# A nanobody against an RNA polymerase alpha C-terminal domain protein

The starting design is a 126-residue nanobody (VHH) aimed at an RNA polymerase alpha subunit C-terminal domain-containing protein from Alphaproteobacteria. All structures here are computational models, so every effect on binding is a prediction, not a measurement.

Target sequence: MQPCDKEKTAQFDYSRLGKSFSVLSKPAQRALINNGIFTTSDLAKWTRADLAKLHGIGPSAFPKLDGILGADGLAFKR

Starting nanobody: EVQLLESGGGLVQAGDSLRLSCAASGRTDILVLMGWFRQAPGKEREFVAAILIYLGNTYYADSVKGRFTISRDNAKNTVYLQMNSLKPEDTAIYYCAAARRFTIRRYSLASSYDYWGQGTQVTVSS

Residues are numbered sequentially along each chain, not by an antibody scheme.

The nanobody sits mainly on the helical stretch from target Pro63 to Ala71. Val32 in CDR1 rests on Pro63. In CDR2, Tyr54 lies against Pro63 and Lys64, and Leu55 against Val23, Gly67 and Ile68. In CDR3, Arg101 forms a salt bridge with Asp66 near the like-charged Arg48, Phe102 covers Gly70 and Ala71, and Ile104 makes a main-chain hydrogen bond with Gly70.

Every mutation is in the nanobody. Each mutant is made from and compared with the baseline, the best design up to that point.

## The helical face

Leu55→Phe is predicted to diminish binding sharply. Leucine fits against target Val23, Gly67 and Ile68, whereas the mutant cannot be placed reliably on the target. Both side chains are hydrophobic, so the larger, rigid ring probably has the wrong shape for this spot.

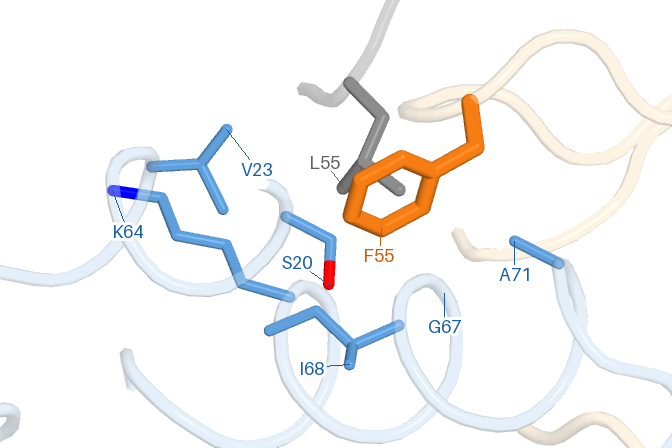
Leu55→Phe near target Val23, Gly67 and Ile68, with the old side chain gray, the new one orange and target residues blue. The close-ups each come from a single predicted structure, whose polar contacts are dashed; the text goes by what most predictions agree on, which may be fewer bonds.

Val32→Glu is also expected to diminish binding greatly. Valine gives target Pro63 a small nonpolar partner, and with glutamate there is no dependable model of the complex. A carboxylate is likely costly to bury here, especially with the target's acidic Asp66 nearby.

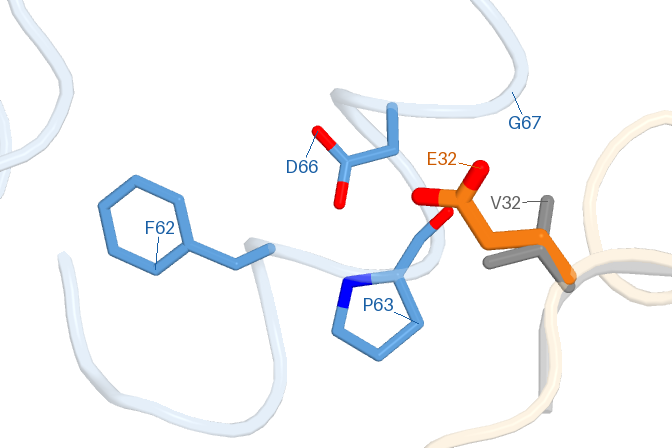
Val32→Glu laid onto the baseline pose, near target Pro63 and Asp66.

For Phe102→Asn, the prediction is severely diminished binding. The ring lies over target Gly70 and Ala71, and the mutant's placement is uncertain without it. Glycine and alanine leave a shallow helix surface exposed, which a broad ring plausibly covers better than a short polar amide.

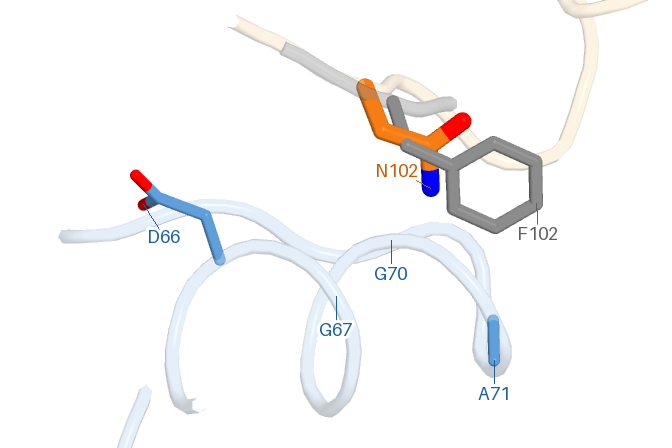
Phe102→Asn laid onto the baseline pose, beside target Gly70 and Ala71.

Ile104→Phe is predicted to diminish binding by a wide margin. Isoleucine bonds to target Gly70 through its backbone, while the mutant has no trustworthy binding mode. Phenylalanine has the same backbone groups, so its bulk may be what keeps the loop from settling.

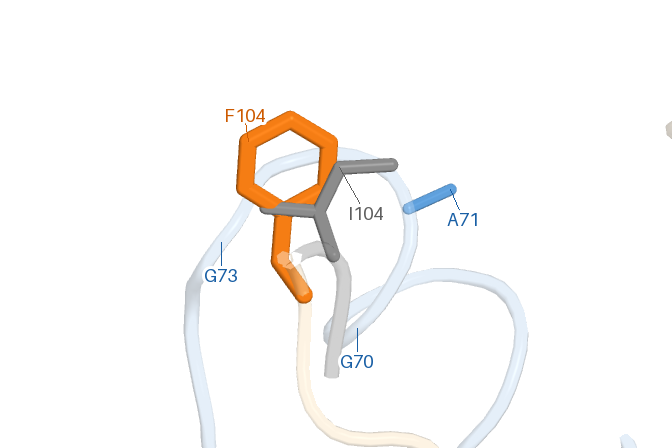
Ile104→Phe laid onto the baseline pose, near target Gly70, Ala71 and Gly73.

## Around target Pro63

Leu31→Phe in CDR1 leaves predicted binding essentially unchanged and is not kept. Either side chain only grazes target Pro63, so the ring seems to find little to grip or collide with.

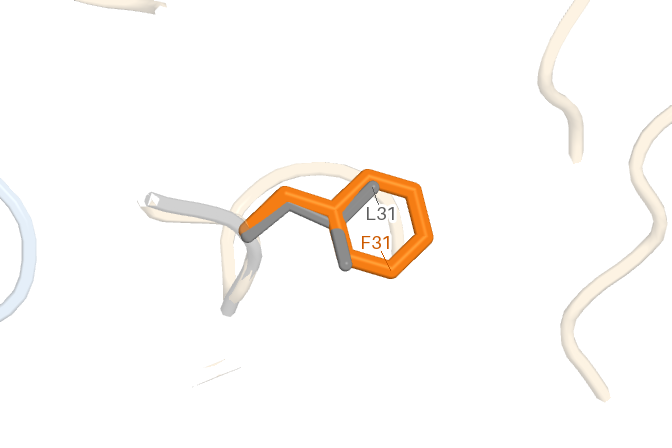
Leu31→Phe, with no target residue close enough to be drawn.

Tyr54→Pro is predicted to diminish binding drastically. Tyrosine leans on target Pro63 and Lys64, but the proline mutant finds no convincing position. Losing the ring's broad surface is a likely cause, and proline's backbone restriction may add to it. The starting design remains the baseline.

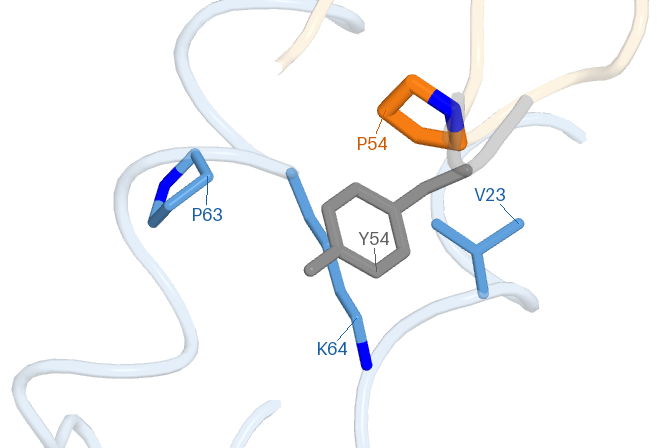
Tyr54→Pro near target Val23, Pro63 and Lys64.

## CDR3 and the end of the helix

Ile104→Gly is predicted to boost binding, and the mutant becomes the baseline. The main-chain hydrogen bond at this position moves from target Gly70 to Leu74, in the loop beyond the helix.

Other contacts shift too. Nanobody Val32 now reaches Asp66, Arg101 lies against Arg48, and Arg105 hydrogen-bonds to the backbone of Ala71, while Phe102 loses touch with Ala71. Glycine's small size and flexibility probably let CDR3 settle more comfortably, which agrees with the effect of phenylalanine here.

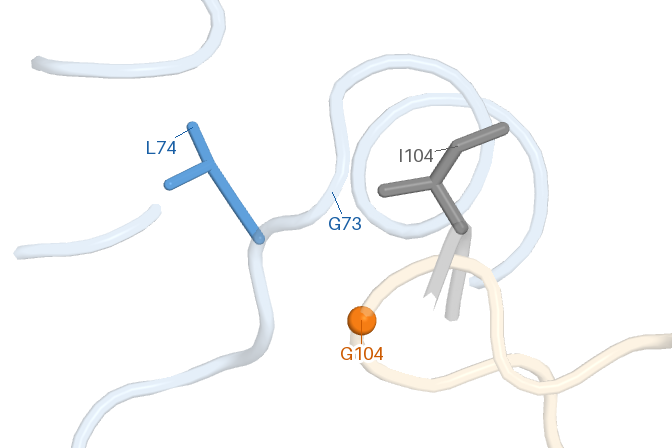
Ile104→Gly near target Gly73 and Leu74, with the previous nanobody laid onto the new pose.

Arg105→His is expected to diminish binding. Arginine makes a main-chain hydrogen bond with target Gly70, bonds to the backbone of Ala71, and rests against Ala71 and Gly73. Histidine merely brushes Gly73. Helix ends expose carbonyl oxygens, and a long, positive hydrogen-bond donor likely serves them better than a short, mostly neutral ring.

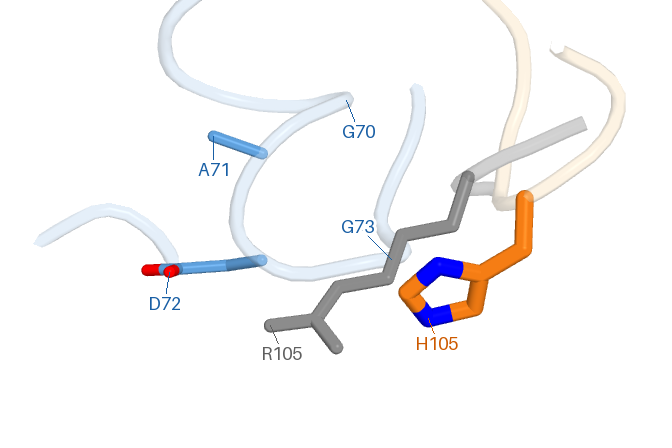
Arg105→His beside target Gly70, Ala71, Asp72 and Gly73.

With Arg101→Tyr, predicted binding is greatly diminished. Arginine lies against target Arg48 despite their like charges, and tyrosine keeps that contact without the repulsion, so the contacts do not explain the loss. Attraction to nearby Asp66 may matter, although the starting salt bridge is not evident in this baseline. Both arginines stay.

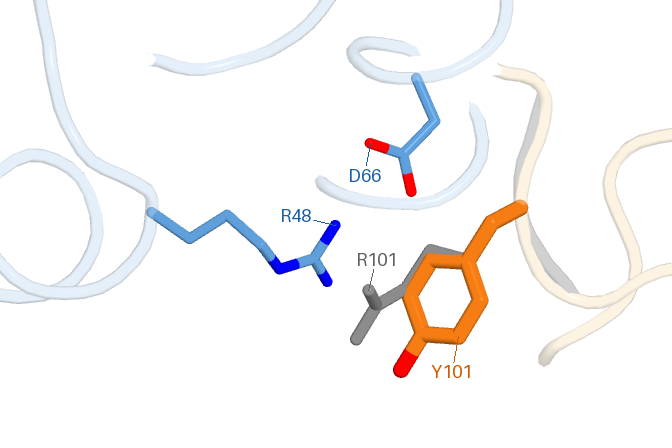
Arg101→Tyr near target Arg48 and Asp66.

## CDR1 and CDR2 along the helix

Asp29→Phe makes no appreciable difference to predicted binding and is not carried forward. Both residues only skim target Pro63. Tolerance of so different a side chain suggests that this position lies outside the working interface.

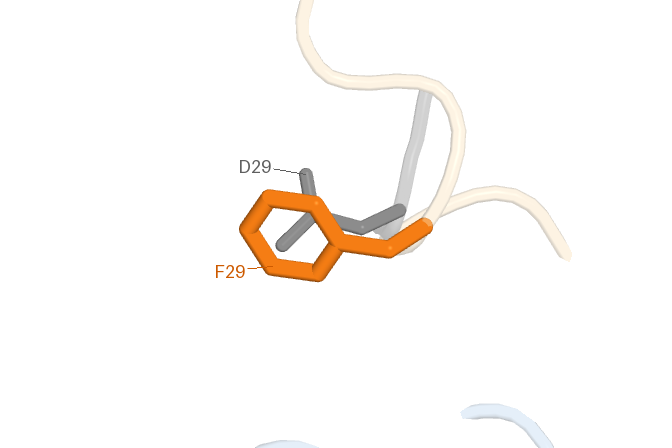
Asp29→Phe, with no target residue near enough to appear.

Tyr59→Phe is predicted to diminish binding steeply. This CDR2 tyrosine has only a glancing contact with target Ala71, yet removing its hydroxyl leaves the complex without a reliable arrangement. That contact does not account for the result, and the hydroxyl may instead support the nanobody's own loops.

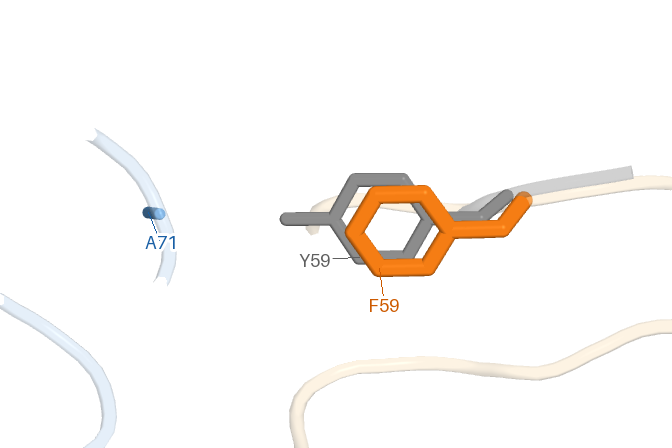
Tyr59→Phe near target Ala71.

Leu55→Pro is predicted to boost binding and joins Gly104 in the baseline. Leucine touches target Val23, Gly67 and Ile68, whereas the compact proline sits on Gly67 and Ala71. Nanobody Tyr54 leaves Pro63, takes over Val23 and Ile68, and hydrogen-bonds to the backbone of Ser20. Arg105 gives up its bond to the backbone of Ala71.

The benefit probably comes from making room for the neighboring tyrosine, perhaps helped by a stiffer loop. Together with the phenylalanine mutant, this suggests that position 55 suits a small side chain.

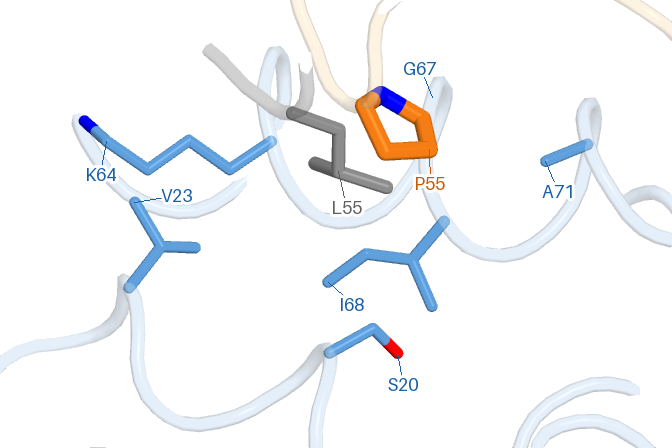
Leu55→Pro among target Ser20, Val23, Gly67, Ile68 and Ala71.

## The target loop at Gly73 to Ala75

Thr103→Asp is expected to boost binding and is added to the baseline. Threonine lightly touches target Leu74 and Ala75, and aspartate adds only a similarly faint contact with Gly73. These contacts do not explain the gain. An effect on the shape or charge balance of the arginine-rich CDR3 is possible.

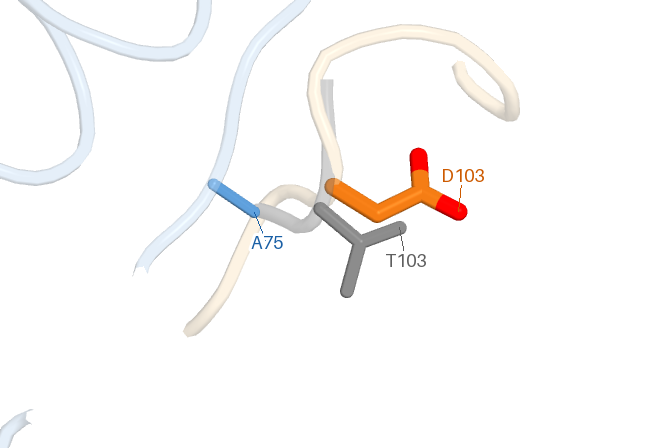
Thr103→Asp near target Ala75.

Gly104→Tyr is predicted to diminish binding heavily. In this baseline, glycine just skirts target Gly70, Gly73 and Leu74. Tyrosine presses against Gly73 and Leu74 and hydrogen-bonds to the backbone of Gly73, while nanobody Leu52 gains contact with Gly67.

Added contact does not guarantee a better design. With glycine favored over both isoleucine and tyrosine, and phenylalanine also disfavored, the loop appears to need space or backbone freedom here. Gly104 stays.

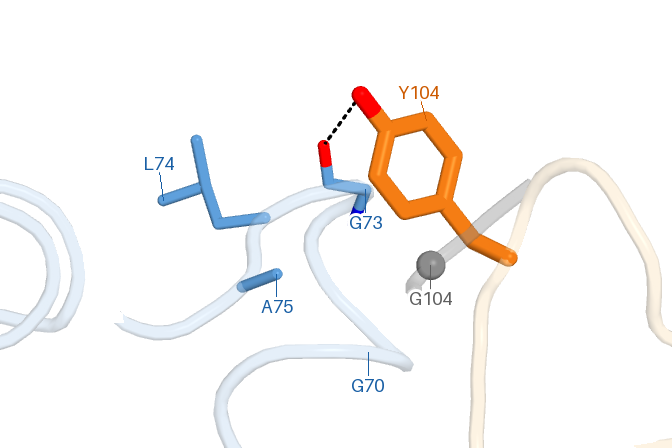
Gly104→Tyr beside target Gly70, Gly73, Leu74 and Ala75.

## The patch at Ser20, Val23 and Ile68

Tyr54→Met is predicted to diminish binding strongly. Tyrosine now lies against target Ser20, Val23 and Ile68 and bonds to the backbone of Ser20, while the methionine mutant has no well-defined placement. Hydrophobicity alone seems insufficient, since methionine offers neither a flat ring nor a hydroxyl.

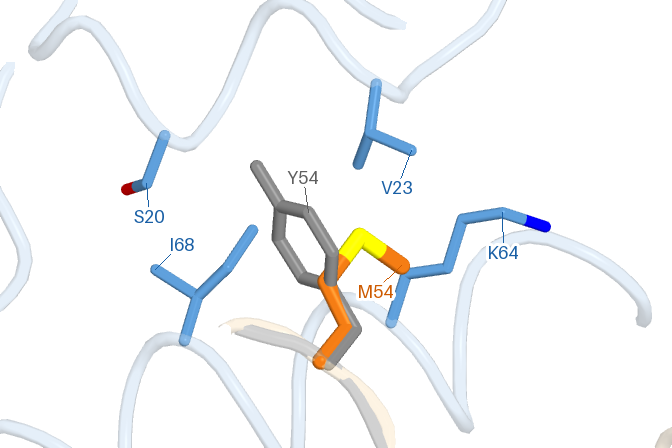
Tyr54→Met laid onto the baseline pose, near target Ser20, Val23 and Ile68.

Tyr54→Glu likewise brings a prediction of much diminished binding. No credible complex emerges to replace the tyrosine's contacts. Glutamate is poorly matched to nonpolar Val23 and Ile68 and cannot normally donate a hydrogen bond to a backbone carbonyl. Proline, methionine and glutamate all lack both ring and hydroxyl, so the two contributions cannot be separated. Tyr54 is retained.

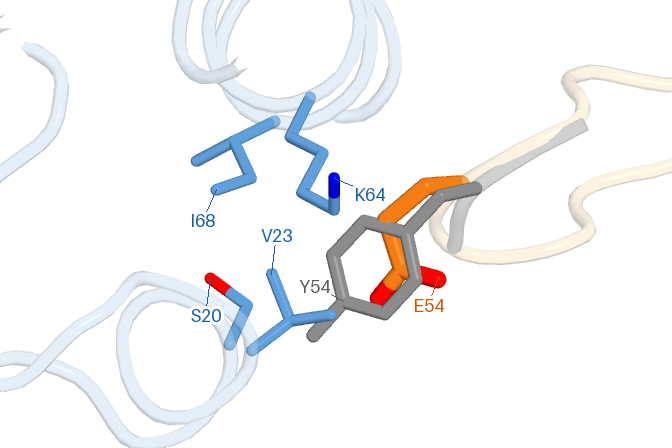
Tyr54→Glu laid onto the baseline pose, near target Ser20, Val23, Lys64 and Ile68.

## The resulting interface

The best design carries Leu55→Pro, Thr103→Asp and Ile104→Gly. It is predicted to bind far better than the starting design, and its interface is modeled with confidence.

Final nanobody: EVQLLESGGGLVQAGDSLRLSCAASGRTDILVLMGWFRQAPGKEREFVAAILIYPGNTYYADSVKGRFTISRDNAKNTVYLQMNSLKPEDTAIYYCAAARRFDGRRYSLASSYDYWGQGTQVTVSS

Nanobody Val32 rests on target Pro63 and Asp66, and Tyr54 occupies the Ser20, Val23 and Ile68 patch. Pro55 covers Gly67 and Ala71, with Leu52 and Asn57 also meeting Ala71. Arg101 lies against Arg48, and Phe102 against Gly70.

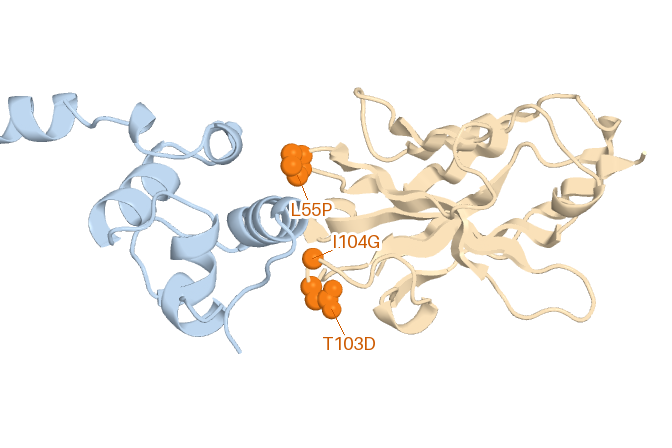
The final complex, with the target pale blue, the nanobody pale orange and the side chains that differ from the start as orange spheres.

## What this target wants

The predictions favor a close, largely nonpolar fit along the target's Pro63 to Ala71 helix. On the nanobody, that means a small hydrophobic residue at 32, a compact proline at 55 and an aromatic ring at 102. Tyrosine at 54 supplies both a nonpolar surface for target Val23 and Ile68 and a hydrogen bond to Ser20.

In CDR3, they favor glycine at 104 and arginine at 101 and 105. Aspartate at 103 and tyrosine at 59 are also preferred, though their contacts do not show why. Positions 29 and 31 tolerate phenylalanine but gain nothing evident from it.

The models argue against bulky rings at 55 and 104, acidic side chains at 32 and 54, and a small polar residue at 102. This surface appears to reward leaving the loops room to settle more than adding bulk to reach it.